# Side-chain swaps in a minibinder for an ABC transporter protein

The target was a bacterial ABC transporter family protein.

Target sequence: MTTAPTPAVAPRPVVEIARLSKTFGTGATKVPALIDIDLTIGTGEVVGLIGPSGSGKSTLLNCIGCITEPDSGAIRLDGRAIFDGKWLIGDLRRLRLETIGFIFQFHNLLPFLSAWENVAIVRTLMGESPERAKARAMELLGYLQVDHRADALPSKLSGGEAQRVAIARALANEPRIILADEPTAALDSERAAIVIDLMKQVAIERNAAVIVVTHDEKIFSRLDRMVHLRDGRIVEVVSSRA

Starting binder: DQFDLVFKNAPVISKFFPFYFGDGDSDDSAPLKISFTDEDGDRFLLVVRQDKKDKNILHMRLRDEKTGETYTGSYKEQ

A model of the two together, with the target as the first chain:
């Protein structure tokens, strides 16, 4: 019996990780959260980090997000060397703002800001004028077909509308990498599929790599690749086939 | 009412803070400043600062720009 050919050459790399390791604690309480991780993720890919609690998937997401400092190894983001045994970037905050968009499980929209203000704040944090930040926010809300709700507070948004605003916020600074932490865990199968399909659309149309930390099995078939972690190691990489 | 809305939602602010303001290995993080206007047209400034000694604590100050009224509070992540 023969199977379909392996997918063609992987997209141009945006995330490159070599022999990345991280241990928490000291002495008898050491927890090796990541052990010799090698991973490459390309433009237009939606890749899942899969595994049980304690597998290292969240630690890996945080290292890629420049929140947690690895102990050793190397990270390159969008062709730039970010970490090689130590941080190579002096202003990690600015790097995160410029390069990384983040999508939270419960959206984490600031409840006292309107939809457009939630998107615009990511640009004003970069020093952009309020007028230009609003114009860009409105453009992104239009792209995500939620601009008719631009002035609404999050409490007035449906779950789908809030999700689209959260995605617009993640896109605000034209990131090359989008990190999503359990974005479908609270959703039924229909809604989860809509979210992942939207992330796939965004990955292609905005030339980004999307990394989803998840244990939500109902979306596995919609991911381009599943990277399985266990006890701090990558144990399997599975490509999805349509 | 804005004071209640902001401070009741300190957990949301706490989850938002690390990704856009993050404490990495750099020196003291600069305060997060958010200006906004409520539904009645009143303008506010929220300033959020991480505690210098316990990074799980956030200090928040909200100022009504019209009246000068100021409210402060602190939130500790459990």
């Amino acid at each position: 019996m023969t199977t379909a050919p392996t997918p063609a050459v992987a997209p141009r790399p945006v995330v490159e990780i070599a022999r990345l390791s991280k241990t928490f604690g000291t002495g008898a309480t050491k927890v090796p959260a990541l052990i010799d991780i090698d991973l490459t993720i390309g433009t237009g890919e939606v890749v899942g980090l899969i595994g049980p609690s304690g597998s290292g998937k969240s630690t890996l997401l945080n290292c890629i997000g420049c929140i947690t400092e690895p102990d050793s190894g190397a990270i390159r983001l969008d062709g730039r060397a970010i970490f090689d045994g130590k941080w190579l970037i002096g202003d990690l905050r600015r790097l995160r703002l410029e390069t990384i968009g983040f999508i939270f499980q419960f959206h984490n929209l600031l409840p006292f800001l309107s939809a457009w203000e939630n998107v615009a704040i990511v640009r004003t944090l970069m020093g952009e004028s309020p007028e230009r930040a609003k114009a860009r926010a409105m453009e992104l809300l239009g792209y995500l077909q939620v601009d008719h709700r631009a002035d609404a507070l999050p409490s007035k948004l449906s779950g789908g509308e809030a999700q689209r605003v959260a995605i617009a916020r993640a896109l605000a600074n034209e990131p090359r990498i989008i990190l999503a932490d359990e974005p479908t865990a609270a959703l039924d199968s229909e809604r989860a599929a809509i979210v992942i399909d939207l992330m796939k659309q965004v990955a292609i149309e905005r030339n980004a790599a999307v990394i989803v930390v998840t244990h939500d099995e109902k979306i596995f078939s919609r991911l381009d690749r599943m990277v399985h972690l266990r006890d701090g190691r990558i144990v399997e990489v599975v490509s999805s086939r349509a | 009412d804005q004071f209640d809305l902001v401070f009741k939602n300190a957990p949301v602010i706490s989850k938002f803070f690390p990704f856009y303001f993050g404490d990495g290995d750099s020196d003291d993080s600069a305060p997060l400043k958010i200006s906004f206007t409520d539904e009645d047209g009143d303008r506010f400034l929220l300033v959020v600062r991480q505690d210098k000694k316990d990074k799980n604590i956030l200090h928040m100050r909200l100022r009504d720009e019209k009246t000068g009224e100021t409210y402060t509070g602190s939130y500790k992540e459990q």

All structures and effects on binding described here are computed predictions, untested by experiment.

## Leu32Trp

The first candidate put tryptophan in place of Leu32, which lay on the binder's first strand and rested against the target's Leu125. The Leu32Trp variant was predicted to bring neither gain nor loss, so the starting design remained the running best.

The new ring reached the target's Leu110 and Ile121 instead of Leu125, while the binder's Ile34 lost touch with target Leu113. The larger side chain seems to have traded one hydrophobic fit for an equivalent one.

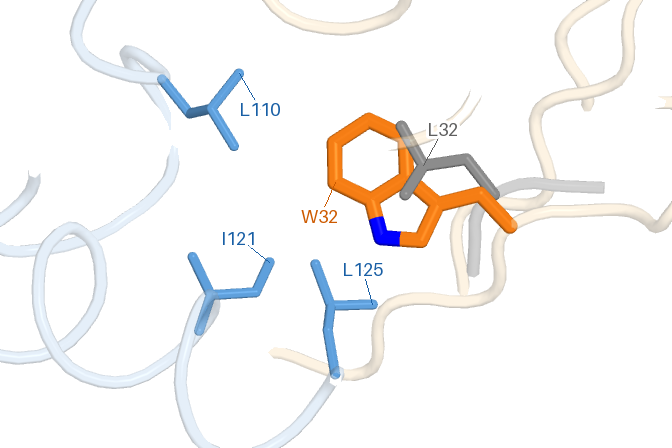
Leu32Trp beside target Leu110, Ile121 and Leu125, with the old side chain in gray, the new one in orange and target residues in blue. Each close-up shows one of several predicted models, with close polar atoms joined by dashes; some don't hold up in repeat predictions, and the text doesn't count them.

## Phe3His

Phe3, early in the binder's first helix, had no lasting contact with the target. According to the structural model, swapping it for histidine left binding essentially unaffected, and the swap was not kept. Histidine made no steady contact either, which probably explains why a more polar ring mattered so little.

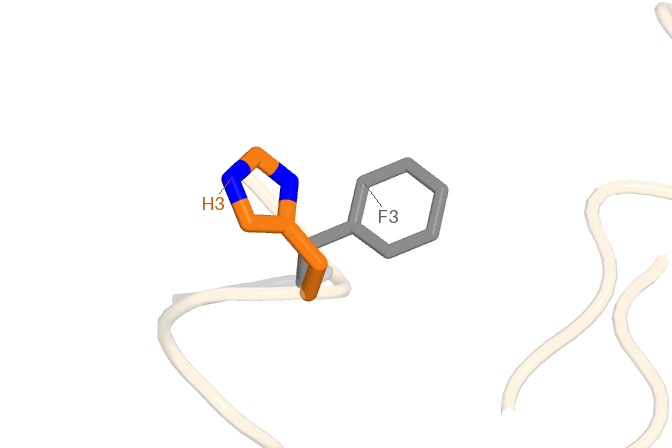
Phe3His, with no target residue near enough to draw.

## Leu46Met

On the binder's second strand, Leu46 leaned on the target's Phe112. Methionine here was predicted to reduce affinity and was set aside.

Met46 still met Phe112, but the binder's Leu32 came away from target Leu125. An unbranched, flexible side chain may have supported the surrounding packing less well.

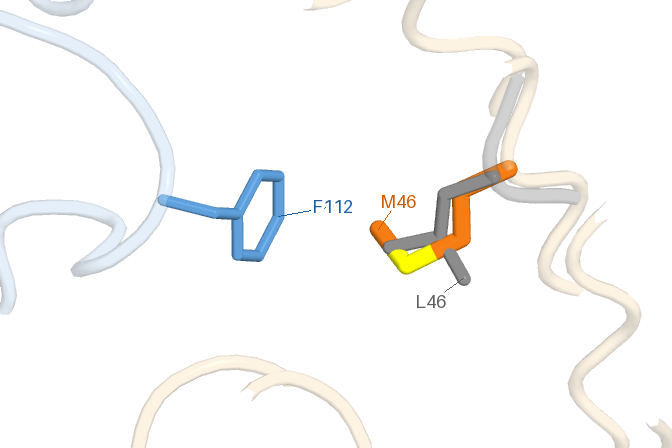
Leu46Met next to target Phe112.

## Val12Tyr

This candidate enlarged Val12, a first-helix residue touching the target's Asn108. Against the running best, Val12Tyr likely lost on binding, and it went no further.

The tyrosine kept Asn108 and hydrogen-bonded to the backbone of target Leu109. Binder Lys15 gained packing on target Phe102 and a salt bridge to Asp181, and binder Phe16 reached target Phe104. Earlier in the helix, however, Leu5 lost the target's Phe112 and Asn9 lost its Pro111. The bulky ring may have shifted the helix, costing more at one end than it gained at the other.

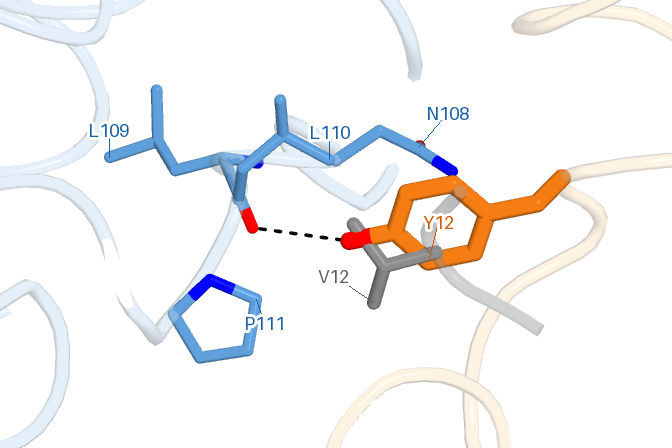
Val12Tyr with target Asn108, Leu109, Leu110 and Pro111, the old binder laid onto the new pose.

## Asp23Asn

Asp23 sat in the loop after the binder's first helix, with no steady partner on the target. The Asp23Asn variant was a keeper: it was predicted to bind better and became the running best.

Asn23 formed a hydrogen bond to the backbone of target Leu92. The two side chains are nearly the same shape, but asparagine's neutral amide can donate a hydrogen bond and aspartate's carboxylate cannot. That plausibly suited the exposed target backbone.

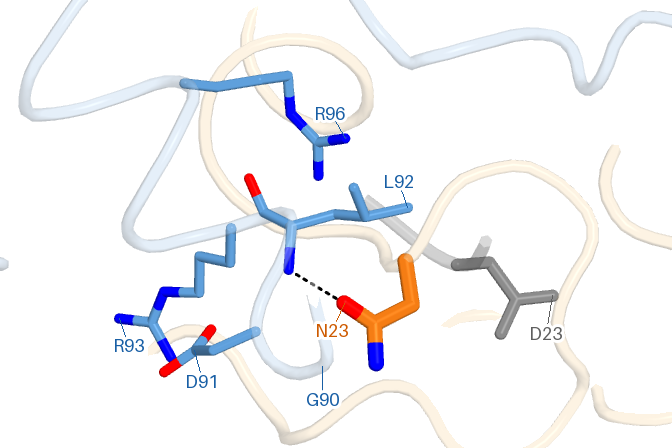
Asp23Asn alongside target Gly90, Asp91, Leu92, Arg93 and Arg96.

## Phe21Met and Gly22Asn

Two neighbors changed together. Phe21, at the end of the binder's first helix, only grazed the target's Arg93 and Arg96, while Gly22 in the loop hydrogen-bonded to Arg96 through its backbone. In the model, the pair increased binding, and both swaps were carried forward.

Met21 settled against target Arg93 and Leu125, and Asn22 preserved the backbone bond. Binder Lys15 also picked up target Phe104, and binder Phe16 added Ile121 and Leu125. A pliable methionine may have let the helix seat more closely, but neither swap was tested alone, so the credit belongs to the pair.

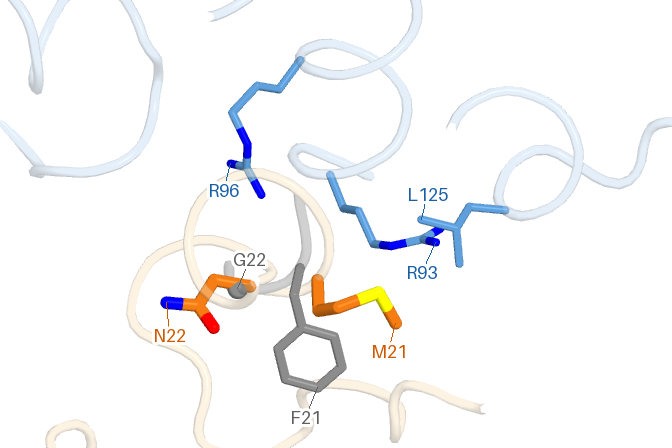
Phe21Met and Gly22Asn with target Arg93, Arg96 and Leu125.

## Phe16Ala

By now, Phe16 in the binder's first helix lay against the target's Leu110, Ile121 and Leu125. Trimming it to alanine was a strongly affinity-reducing change in the modeled complex, and phenylalanine stayed.

Ala16 merely brushed target Asn108 and Leu110. Binder Lys15 lost target Phe104, and binder Met21 lost Leu125. A methyl group presumably left this hydrophobic patch unfilled and loosened the neighbors, a cost not offset by relieving a like-charge approach between binder Asp25 and target Glu69.

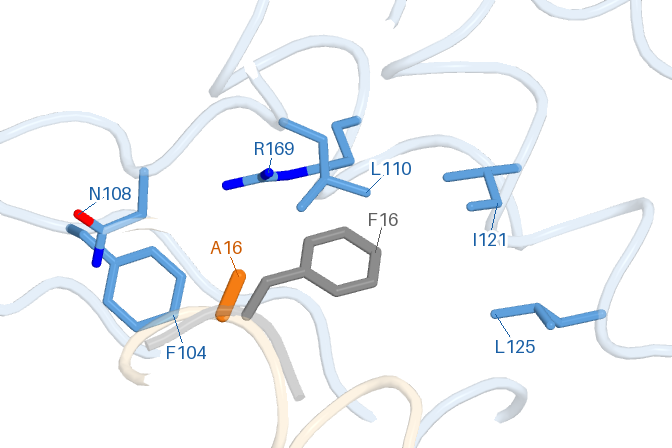
Phe16Ala among target Phe104, Asn108, Leu110, Ile121, Leu125 and Arg169.

## Leu46Phe

This candidate returned to the binder's Leu46, still in contact with target Phe112, and offered an aromatic ring. Against the running best, Leu46Phe likely tied on binding, so leucine was retained.

Phe46 touched the same partner and gained no others. Pairing aromatic rings apparently offered nothing beyond what leucine supplied.

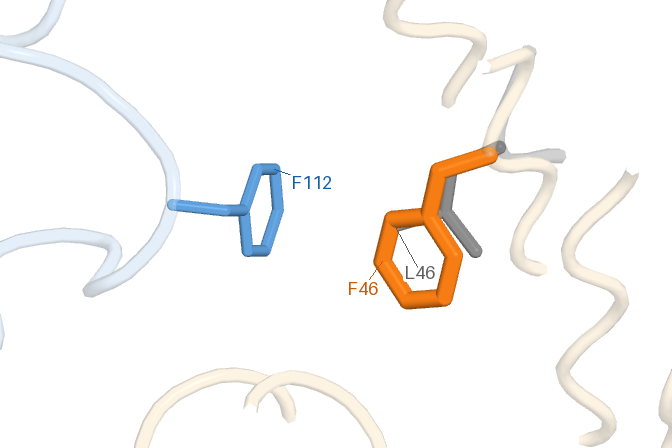
Leu46Phe next to target Phe112.

## Asn23Val

In the running best, the binder's loop residue Asn23 lay against target Arg93 and hydrogen-bonded to its backbone. The Asn23Val variant was predicted to bind far worse and was dropped.

Valine made only glancing contact with target Arg96. Packing also disappeared between binder Lys15 and target Phe104, binder Phe16 and target Leu125, and binder Phe19 and target Arg96. Like the original aspartate, valine has no side-chain hydrogen-bond donor, and its branching near the backbone may also have strained the loop.

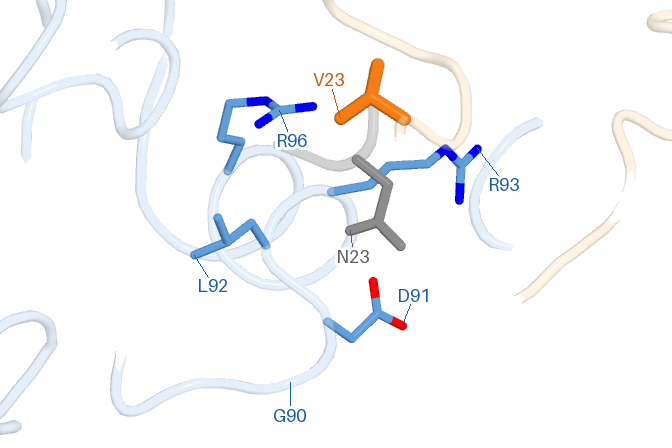
Asn23Val alongside target Gly90, Asp91, Leu92, Arg93 and Arg96.

## Ala30Pro

Ala30, in the loop leading into the binder's first strand, did not reliably touch the target. According to the structural model, Ala30Pro increased binding, and it joined the running best.

The proline ring rested on target Arg93, and binder Phe19 gained contact with target Leu97. Arginine's long hydrocarbon stem offers a surface for nonpolar packing, and proline may also have stiffened the loop in a useful shape.

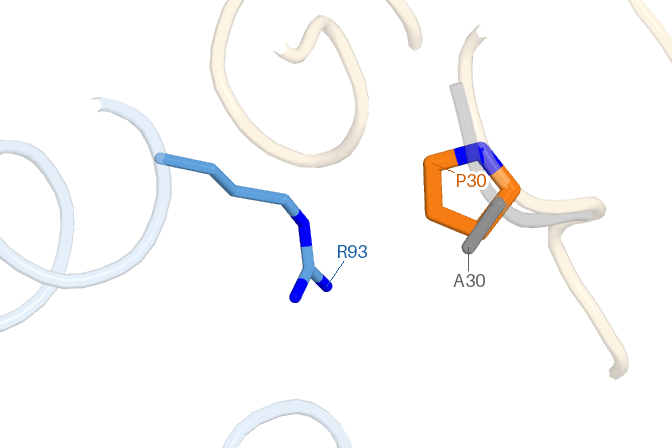
Ala30Pro beside target Arg93.

## Leu45Lys

Leu45, on the binder's second strand, had no steady target contact. For the modeled complex, Leu45Lys was an affinity-neutral change and was not adopted.

The lysine found no partner either. Adjacent strand residues usually point in opposite directions, so with Leu46 facing the target, the new charge probably faced away.

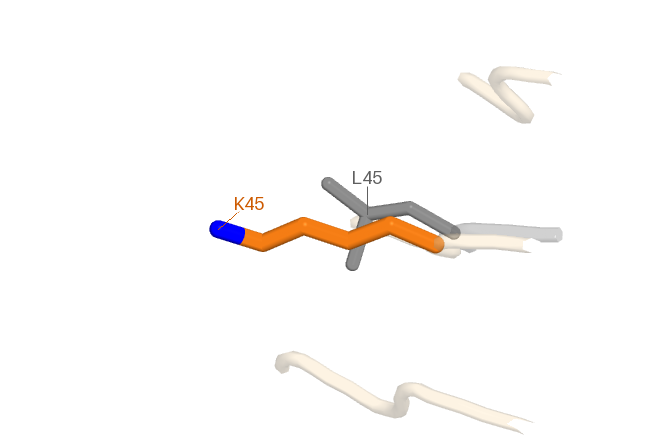
Leu45Lys, with no target residue within drawing distance.

## Phe16Thr and Asn22Trp

The binder's helical Phe16 was nestled against target Leu110, Ile121, Leu125 and Arg169, and its loop residue Asn22 held a backbone hydrogen bond to target Arg96. This candidate made them threonine and tryptophan. It likely lost on binding by a wide margin, and the running best stood.

The model could not place this binder with confidence, so no new contacts could be read. Losing the ring at position 16 would fit the alanine result, but the bulky tryptophan may have contributed too.

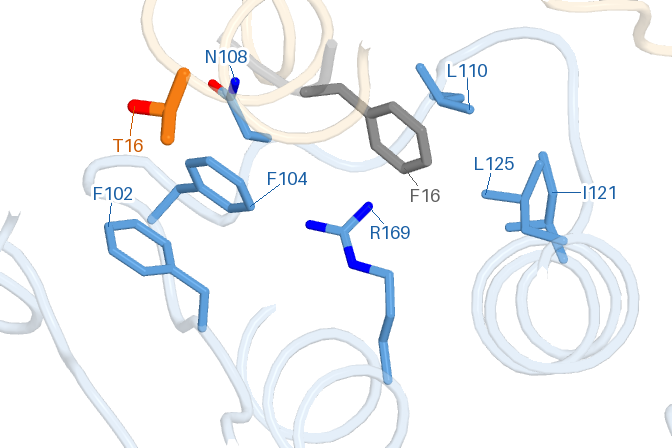
Phe16Thr, laid onto the earlier design's pose, among target Phe102, Phe104, Asn108, Leu110, Ile121, Leu125 and Arg169.

## Phe19Asn and Leu46Ile

Phe19, in the binder's first helix, touched the target's Arg96, Leu97, Ile100 and Phe102, and its backbone hydrogen-bonded to Arg96. On the second strand, binder Leu46 touched target Phe112. The variant with asparagine at 19 and isoleucine at 46 was predicted to bind worse and was discarded.

Asn19 kept the backbone bond, but its packing shrank to target Phe102 and Phe104. Ile46 still met Phe112. Binder Tyr20 gained target Phe102, yet both Tyr20 and Leu32 lost target Leu125, and binder Phe36 lost target Leu113. A small amide seems a poor match for so hydrophobic a site, though isoleucine could share the blame.

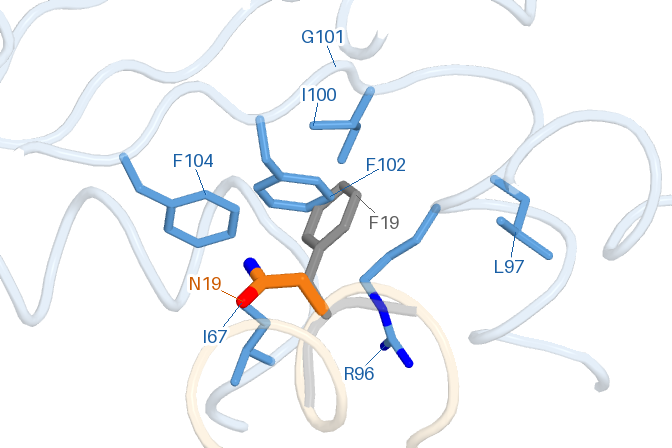
Phe19Asn with target Ile67, Arg96, Leu97, Ile100, Gly101, Phe102 and Phe104.

## Tyr20Ile

Tyr20, in the binder's first helix, spread across target Leu97, Phe104, Val122 and Leu125, with a hydrogen bond from its backbone to target Arg93. In the model, Tyr20Ile sharply decreased binding, so tyrosine stayed.

Isoleucine held only Leu97 and Leu125, and the backbone bond was gone. Binder Phe16 slipped off target Ile121 and Leu125, and binder Phe19 off Leu97, although binder Asn23 regained its bond to the backbone of target Leu92. Being hydrophobic was apparently not enough; the site seemed to need the ring's length and breadth.

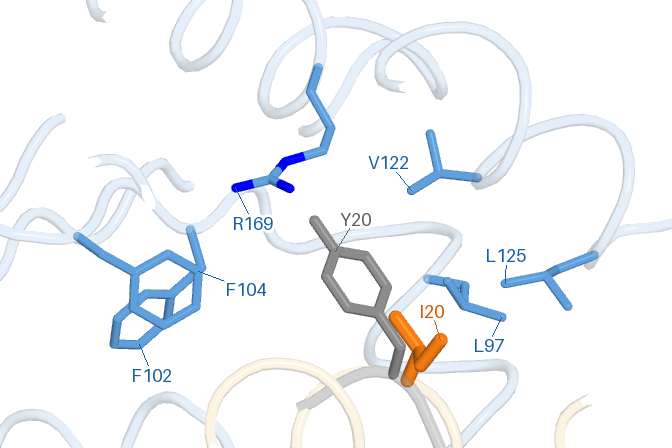
Tyr20Ile among target Leu97, Phe102, Phe104, Val122, Leu125 and Arg169.

## Leu5Tyr and Pro11Tyr

Tyrosines replaced two residues in the binder's first helix: Leu5, which lay on target Pro111 and Phe112, and Pro11, which had no lasting target contact. Together they were predicted to reduce affinity, and neither was kept.

Tyr5 held both partners and added a hydrogen bond to the backbone of Pro111, while Tyr11 found no steady contact. Farther along, binder Phe19, Tyr20 and Met21 lost target Leu97, Phe104 and Arg93, respectively. Either swap may have nudged the helix enough to outweigh the new bond.

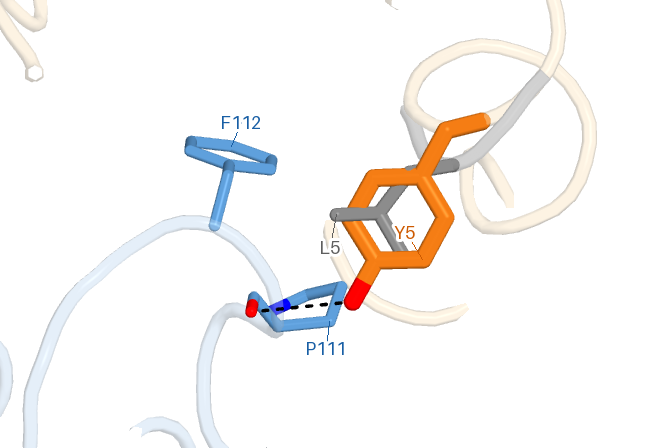
Leu5Tyr against target Pro111 and Phe112.

## Leu5Ala

Here the binder's Leu5, resting on target Pro111 and Phe112, was shortened to alanine. Against the running best, Leu5Ala likely lost on binding and was left behind.

Ala5 no longer held either partner, and no other contacts changed. That suggests leucine's own hydrophobic reach was helping to secure this end of the helix.

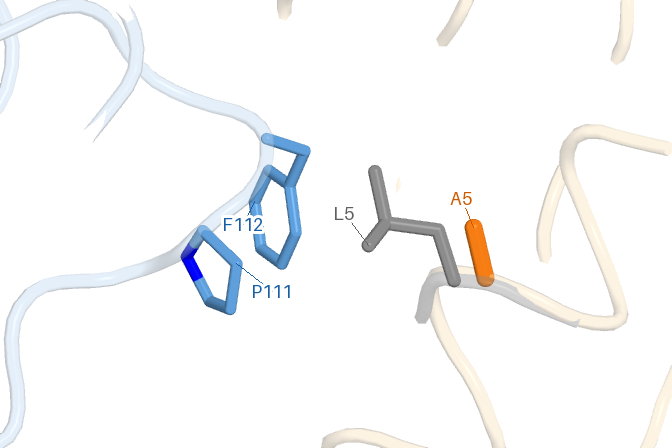
Leu5Ala near target Pro111 and Phe112.

## Pro18Asn

Pro18, within the binder's first helix, only skimmed target Arg96. The Pro18Asn variant was predicted to bind the target better and became the running best.

Asn18 hardly touched Arg96 either, but the binder's neighboring Phe19 gained packing on target Phe104. Direct contacts at position 18 do not explain the gain. Removing proline's backbone constraint may have let the helix present Phe19 more favorably.

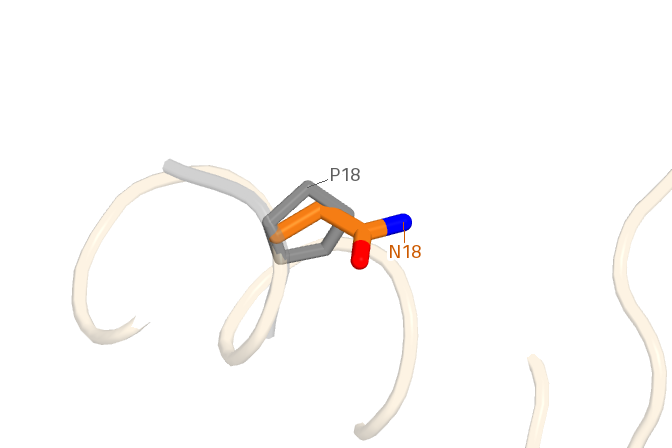
Pro18Asn, with no target residue close enough to appear.

## The resulting design

The best design overall carried Pro18Asn, Phe21Met, Gly22Asn, Asp23Asn and Ala30Pro. It was predicted to bind far better than the starting binder, with a confidently modeled interface.

Final binder: DQFDLVFKNAPVISKFFNFYMNNGDSDDSPPLKISFTDEDGDRFLLVVRQDKKDKNILHMRLRDEKTGETYTGSYKEQ

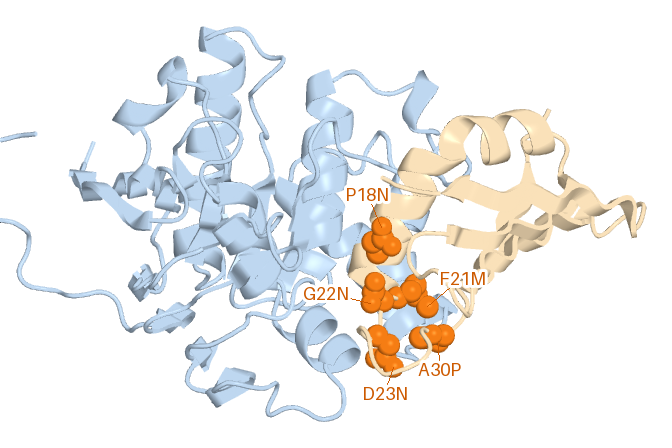
The whole final complex, with the target in pale blue, the binder in pale orange and side chains that differ from the start as orange spheres.

## What this target wants from a binder

The predictions favor large aromatic side chains along the binder's first helix. Phe16 covered the target's Leu110, Ile121, Leu125 and Arg169, while Tyr20 covered Leu97, Phe104, Val122 and Leu125. Shrinking either was very costly in the model. Phe19 filled the site around target Ile67, Ile100, Phe102 and Phe104, though it was only ever replaced alongside another swap.

A second hydrophobic patch, around target Pro111, Phe112 and Leu113, took the binder's Leu5, Val6, Ile13, Ile34, Phe36 and Leu46. The predictions favor leucine at 5, and leucine or phenylalanine over methionine at 46.

Near target Arg93 and Arg96, they favor Met21 with Asn22, proline at 30, asparagine over proline at 18, and backbone hydrogen bonds from positions 19, 20 and 22. Asparagine also did best at 23, although its hydrogen bond was no longer steady in the final model.

The predictions argue against small side chains at 5, 16 and 20, tyrosine at 12, and valine at 23. Swaps away from the interface, at 3 and 45, made little difference, and a new hydrogen bond did not pay when established packing was lost elsewhere.